Side-chain substitutions in a minibinder against a fungal xylanase

The target is the GH11 domain of endo-1,4-beta-xylanase B from Penicillium oxalicum.

Target sequence: AITSSQTGTNNGYYYSFWTNGAGSVSYSNGAAGQFSVNWANQGGGDFTCGKGWNPGKAQDISFSGTFTPNGNAYLSIYGWTTGPLVEYYILENFGSYNPGNGMTHVGTLTSDGSDYDIYKHTQVNQPSIVGTSTFDQYWSIRKNKRSSGTVTTANHFSAWASHGMNLGSHNYQILSVEGYQSSGSASMTVS

Starting binder sequence: GIDDVDPEDYRRRFRNFDIPIRGFLKELKERGVDVPDELIEDFVGNPDDVRKFLKFLKDNGLLSDDEGDAQRLLDLIAANVNAAVEAALARLR

Predicted starting complex, target first:
């Protein structure tokens, strides 16, 4: 089990684990595209983790597993691009808080068996893959939450583009579990 | 009190922390609190934004001067926005 922030390659998949060091968070790489995480970080904790690709691309991403948060947490396809610098989320599931309520709604799409709400948000002087920067975030948030399925990422990327929300050159793209001051567990497989 | 909070600490610790604060303010507004639109629109999470946010809450009776209350509310917003809204509104009763 891994308890300190790191990235690497496991079974041919890029993986990332980040924690702010508060609370207790334990990440484990498993067979093929499987990973698991157990956390109890109610004392000011924030973590992200998962497996995928570097670089990403427009591709169908299948995932399965269990996502059992107690509190604020996300299950998403999460990635970055450069030129423009963009952080993006395709939120498939979440715990106690839907982050869309804090962002600007720009539209909807129907993909992979559900409607999603589309949001745009700007981060100002925040950490990024190229250092502290100001950059846009693009979010799709699935209305019918799930912990297994296939994400047709091209549908999201095209829908975002139709609102002028264009991606640049892909950096990493992972199936991500993120948890804030909460507890829980997840065992996920990406392919 | 307000001075018990280190706004830069929250900015450093929590990715996307500005999002739940904006959501909290929007929900308060929907529940009838007179929240200025610019407080939501201009919030990007820098220390001055956090200070303005906390001052707004105190000035409107939504936050007490009790030691640790500002910190507890910020922590609750990060953990559970809906519970934070209920806690803040409970002070008006």
């Amino acid at each position: 089990a891994i308890t300190s922030s790191q990235t690497g390659t496991n079974n041919g998949y890029y993986y990332s684990f980040w924690t702010n060091g508060a609370g207790s968070v334990s990440y484990s790489n498993g067979a093929a595209g499987q990973f698991s995480v157990n956390w109890a970080n109610q004392g000011g904790g924030d973590f992200t983790c998962g497996k995928g690709w570097n670089p990403g691309k427009a591709q169908d991403i299948s995932f399965s597993g269990t996502f059992t948060p107690n509190g604020n947490a996300y299950l998403s396809i999460y990635g970055w691009t450069t030129g423009p610098l963009v952080e993006y989320y395709i939120l498939e599931n979440f715990g106690s808080y839907n982050p869309g309520n804090g962002m600007t709604h720009v539209g909807t799409l129907t993909s992979d068996g559900s409607d999603y709400d589309i949001y745009k948000h700007t981060q100002v002087n925040q950490p990024s893959i190229v250092g502290t920067s100001t950059f846009d975030q693009y979010w799709s948030i699935r209305k019918n939450k799930r912990s297994s399925g296939t994400v047709t990422t091209a549908n999201h990327f095209s829908a975002w583009a139709s609102h002028g929300m264009n991606l640049g050159s892909h950096n990493y793209q992972i199936l991500s579990v993120e948890g804030y001051q909460s507890s829980g567990s997840a065992s996920m497989t990406v392919s | 009190g307000i001075d018990d909070v280190d706004p830069e600490d929250y900015r450093r610790r929590f990715r996307n922390f500005d999002i739940p604060i904006r959501g909290f303010l929007k929900e308060l507004k929907e529940r009838g609190v007179d929240v200025p639109d610019e407080l939501i629109e201009d919030f990007v999470g820098n220390p001055d934004d956090v200070r303005k946010f906390l001052k707004f809450l105190k000035d409107n009776g939504l936050l007490s001067d009790d030691e640790g209350d500002a910190q507890r509310l910020l922590d609750l917003i990060a953990a559970n926005v809906n519970a934070a809204v209920e806690a803040a509104l409970a002070r008006l009763r």

All structures and binding outcomes are computed, and none has been tested by experiment.

1. Changing binder Asp75 to Ser leaves predicted affinity about the same. In helix 5, Asp75 hydrogen-bonds through its backbone to target Gln181, which Ser only grazes. Hydrogen bonds from binder Arg11 and Arg13 also disappear, perhaps offset by new contacts near the binder's N terminus. The starting design remains the baseline, the best design so far.

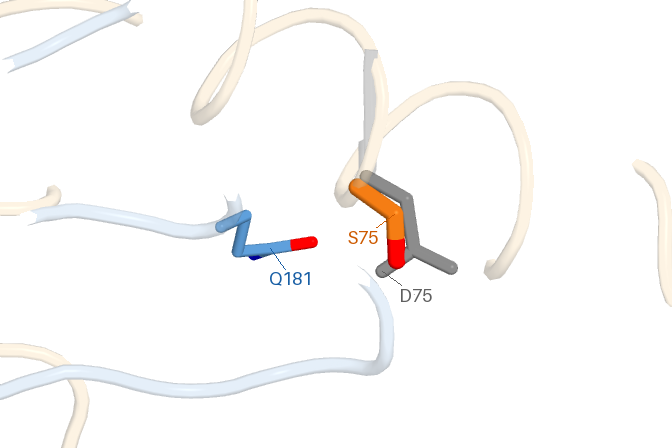
Asp75 to Ser beside target Gln181, with the old side chain gray, the new one orange and the target blue. Here and below, any dashes link polar atoms that lie close in one sampled model; the text follows the consensus of the predictions, so the two can differ.

2. With binder Pro20 to Leu and Gln71 to Glu, predicted affinity rises. Position 20, in helix 2, rests against target Tyr97 before and after, while position 71, in helix 5, makes no lasting contact in either form. Leucine may suit the aromatic surface or the helix better, but this variant does not separate the two substitutions. Both enter the baseline.

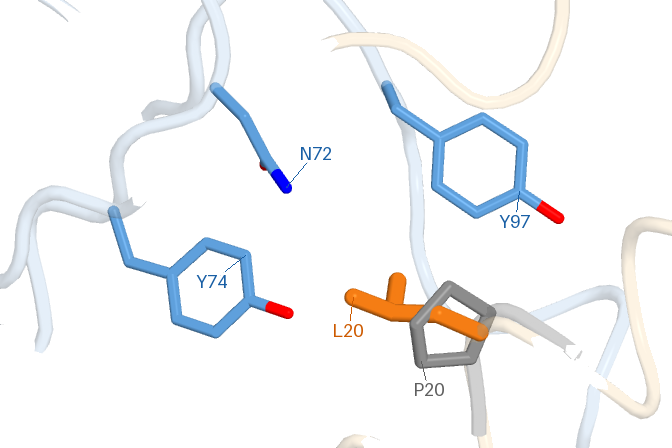
Pro20 to Leu, with target Asn72, Tyr74 and Tyr97.

3. Binder Arg22 to Thr together with Val44 to Met is expected to have little effect on affinity. In helix 2, Thr keeps arginine's contact with target Gly102 but not with His121. Loop residue 44 leaves target Val124 and merely brushes Thr104. Binder Pro47 now meets Val124, which may compensate. Neither substitution is kept.

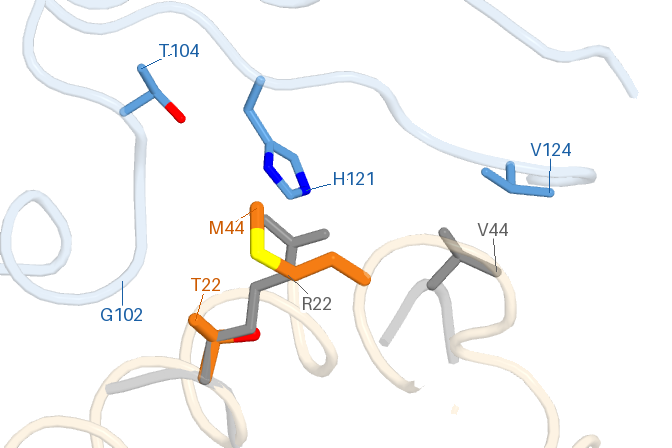
Arg22 to Thr and Val44 to Met, with target Gly102, Thr104, His121 and Val124.

4. Predicted affinity holds steady on changing binder Val5 to Leu. Neither side chain at this loop position touches the target consistently, so the extra carbon probably has little to act on. The baseline stands.

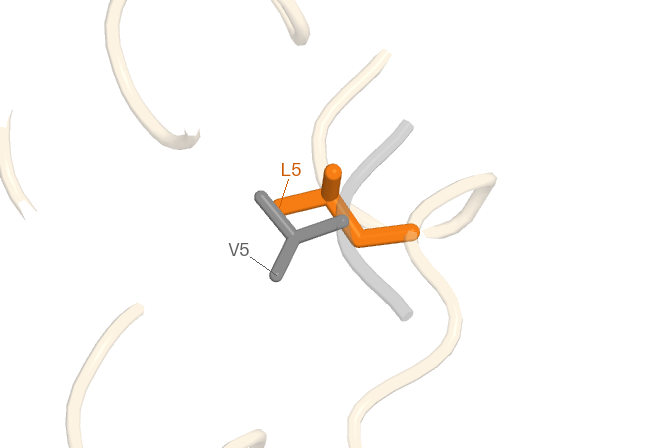
Val5 to Leu, with no target residue near enough to show.

5. The variant with binder Arg15 to Gly is expected to be a weaker binder. This loop arginine forms salt bridges with target Glu87 and Glu178, hydrogen-bonds to Tyr78 and Tyr89, and lies against Trp18 and Thr48. Glycine retains only the backbone hydrogen bonds to target Asp46 and Tyr180. Removing a long, positive side chain from an acidic, aromatic pocket is the likely cost, and Arg15 stays.

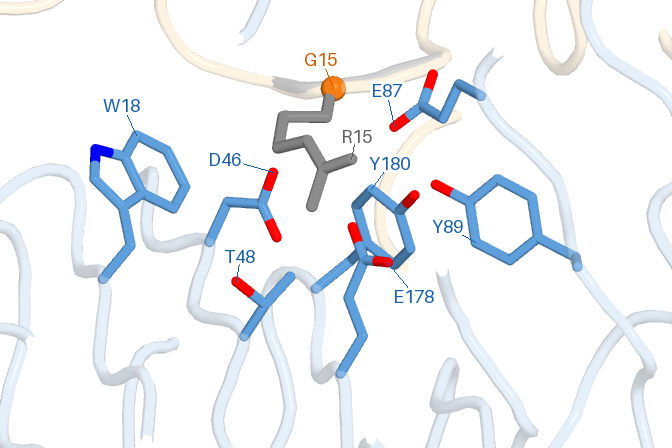
Arg15 to Gly, with target Trp18, Asp46, Glu87, Tyr89 and Glu178.

6. Binder Asp18 to Pro is expected to reduce affinity. From helix 2, Asp hydrogen-bonds to target His121 and Gln123. Proline has no polar side-chain group and scarcely reaches either, which plausibly explains the decline, although its ring may also strain the backbone. The baseline keeps Asp18.

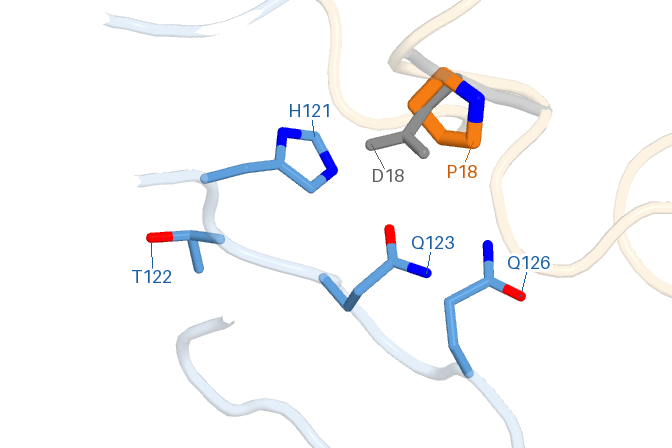
Asp18 to Pro, with target His121, Thr122, Gln123 and Gln126.

7. For binder Arg11 to Leu, predicted affinity is slightly higher. The helix 1 arginine hydrogen-bonds to the backbone of target Val124 and Asn125, whereas leucine only skims Gln126. These contacts do not explain the small gain. Leu11 is carried forward.

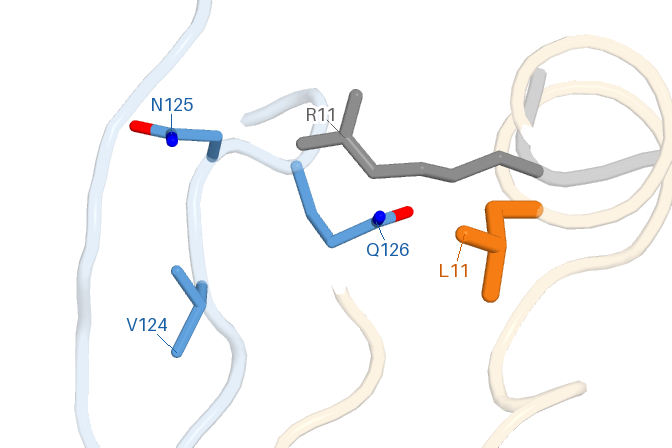
Arg11 to Leu, with target Val124, Asn125 and Gln126.

8. When binder Asn16 to Phe is paired with Val81 to Pro, predicted affinity falls sharply. Loop residue Asn16 hydrogen-bonds to target Tyr89, Gln123, Gln137 and Tyr180. Phe instead presses against Tyr74, Trp139, Glu178 and Tyr180. Position 81, in helix 6, touches target Tyr97 either way. The lost polar network is a likely cause, though proline may contribute. Both substitutions are discarded.

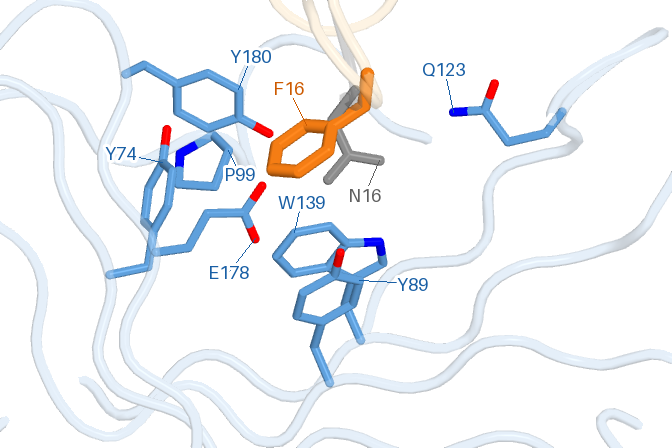
Asn16 to Phe, with target Tyr74, Tyr89, Gln123, Trp139, Glu178 and Tyr180.

9. Combining binder Asn16 to Phe with Asp18 to Pro is expected to give a much weaker binder. Phe makes broad contact, including with target Tyr89, Gln123 and Gln137, but its ring cannot replace asparagine's hydrogen bonds to them. Pro18 again forfeits the bonds to target His121 and Gln123. Packing seems a poor replacement for polar pairing here, although Phe16 is not tested alone. The baseline is unchanged.

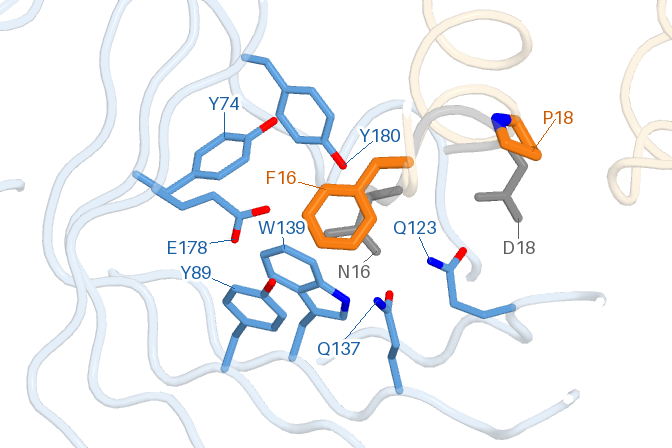
Asn16 to Phe and Asp18 to Pro, with target Tyr89, Gln123, Gln137, Trp139 and Tyr180.

10. Binder Asn82 to Ser makes no appreciable difference to predicted affinity. In helix 6, Asn has only glancing contact with target Ser96 and Tyr97, and Ser with Tyr97 alone, suggesting a peripheral position. Asn82 is retained.

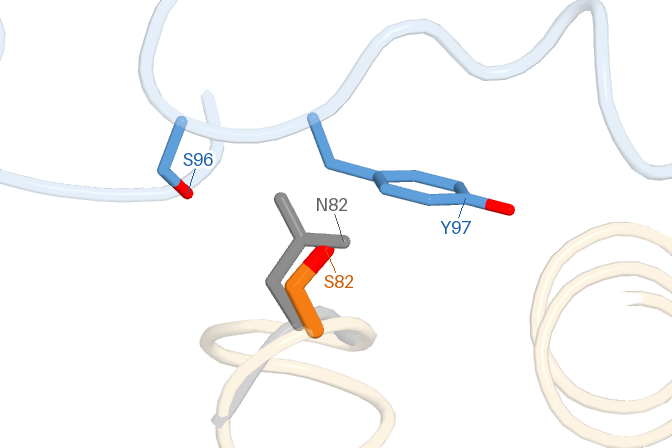
Asn82 to Ser, with target Ser96 and Tyr97.

11. On changing binder Asp75 to His, predicted affinity rises slightly. A backbone hydrogen bond to target Gln181 gives way to packing against that residue. Binder Leu20 also gains contact with target Tyr180, and binder Ala79 forms a main-chain hydrogen bond with target Asn72. The ring may help seat this edge of the interface. His75 joins the baseline.

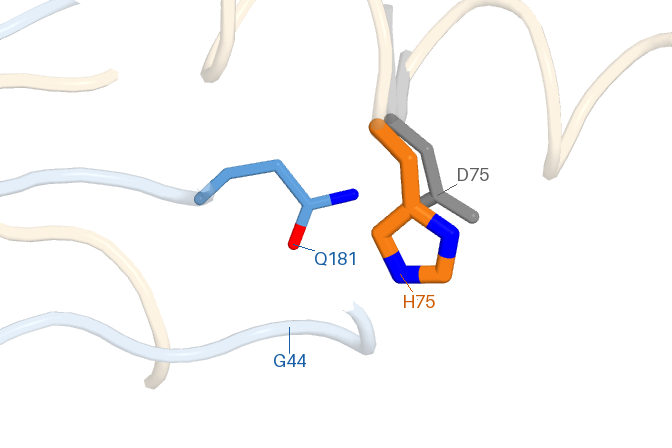
Asp75 to His, with target Gly44 and Gln181.

12. With binder Ile19 to His, predicted affinity is far lower. From helix 2, Ile nestles among target Pro99, Gly102, Met103, His121 and Trp139. Histidine adds hydrogen bonds to His121 and Gln137 but loses Pro99 and Gly102, and binder Asp18 loses its bond to target Gln123. This largely nonpolar pocket appears to value an aliphatic fit over extra hydrogen bonds. Ile19 stays.

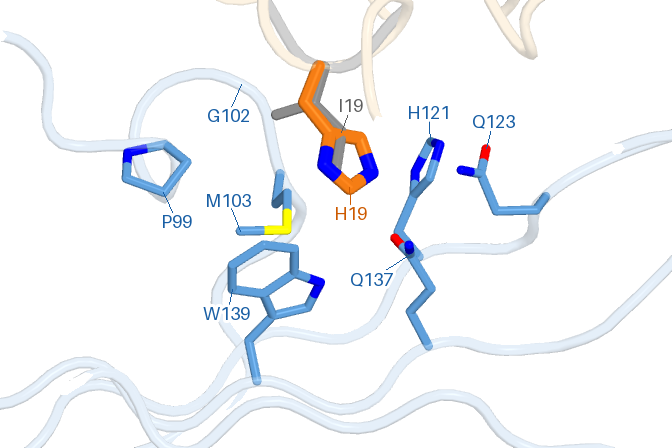
Ile19 to His, with target Pro99, Gly102, Met103, His121, Gln137 and Trp139.

13. The binder His75 to Arg variant is expected to bind about as well as the baseline. Arginine preserves the packing against target Gln181 and adds a hydrogen bond to the Gly43 backbone. The cost of ordering a flexible side chain may cancel that gain. His75 is kept.

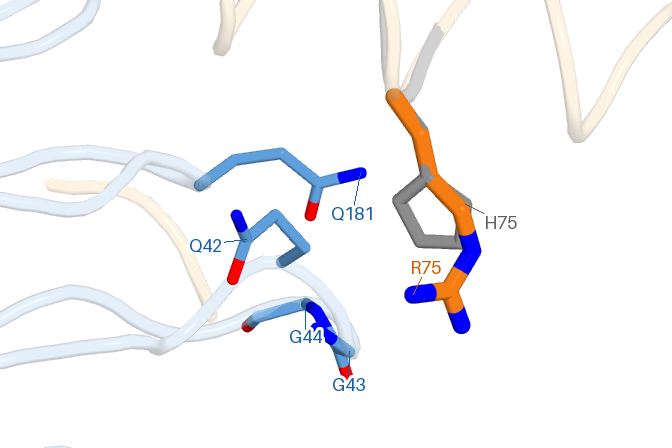
His75 to Arg, with target Gln42, Gly43, Gly44 and Gln181.

14. Together, binder Leu20 to Pro and Ala78 to Phe are expected to reduce affinity. Proline still meets target Tyr97 but loses Tyr180. In helix 5, Phe78 picks up Tyr180 and keeps alanine's backbone bond to target Asn72. Like variant 2, this suggests a preference for Leu20, though neither isolates it. The baseline stands.

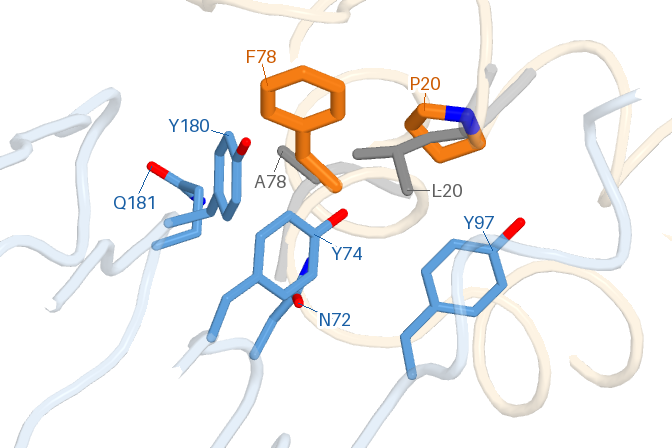
Leu20 to Pro and Ala78 to Phe, with target Asn72, Tyr74, Tyr97, Tyr180 and Gln181.

15. After binder Asp18 to Asn, predicted affinity is essentially unchanged. The neutral amide keeps the hydrogen bonds to target His121 and Gln123. Set beside the proline result, this suggests that hydrogen bonding matters more here than charge. Asp18 remains.

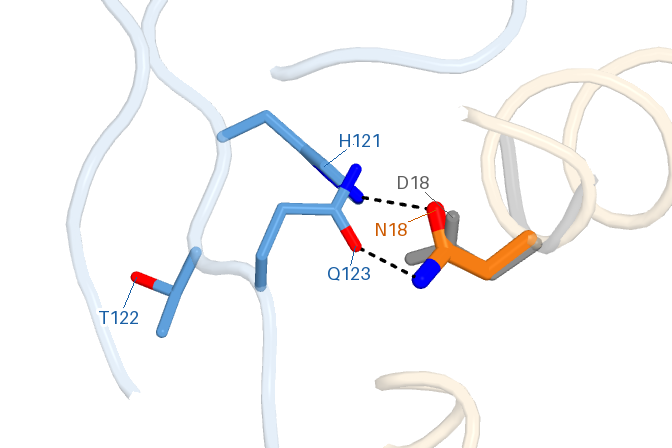
Asp18 to Asn, with target His121, Thr122 and Gln123.

The best design carries Arg11 to Leu, Pro20 to Leu, Gln71 to Glu and Asp75 to His. Its interface is modelled with confidence, and it is expected to be a much stronger binder than the starting design.

Final binder sequence: GIDDVDPEDYLRRFRNFDILIRGFLKELKERGVDVPDELIEDFVGNPDDVRKFLKFLKDNGLLSDDEGDAERLLHLIAANVNAAVEAALARLR

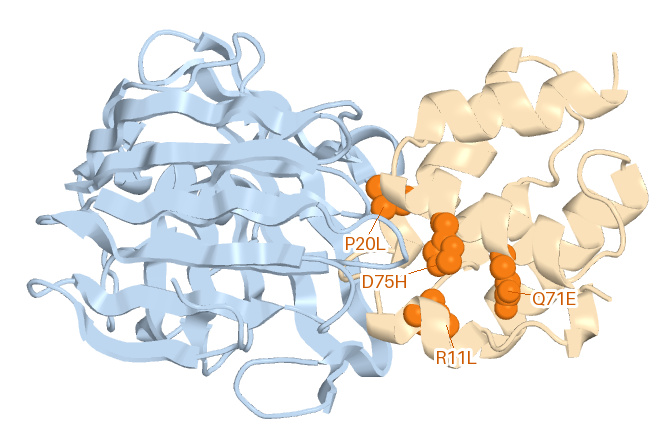
The final complex, with the target pale blue, the binder pale orange and the substituted side chains as orange spheres.

The predictions favor an interface built on binder positions 15 to 20. Position 15 suits a long, positive side chain reaching target Glu87, and position 16 probably needs a small polar one bonding to target Tyr89, Gln123 and Gln137. Position 18 accepts Asp or Asn as a partner for target His121 and Gln123, while position 19 favors an aliphatic group against target Pro99, Met103 and Trp139. Leucine appears useful at position 20, against target Tyr97 and Tyr180.

Farther out, His or Arg at binder position 75 offers a slight predicted benefit beside target Gln181, as does Leu at 11, and positions 5, 22, 44 and 82 tolerate the substitutions tried. The predictions argue against removing the side chain at 15, placing proline at 18, putting histidine into the pocket at 19 and, less certainly, trading the hydrogen bonds at 16 for aromatic bulk.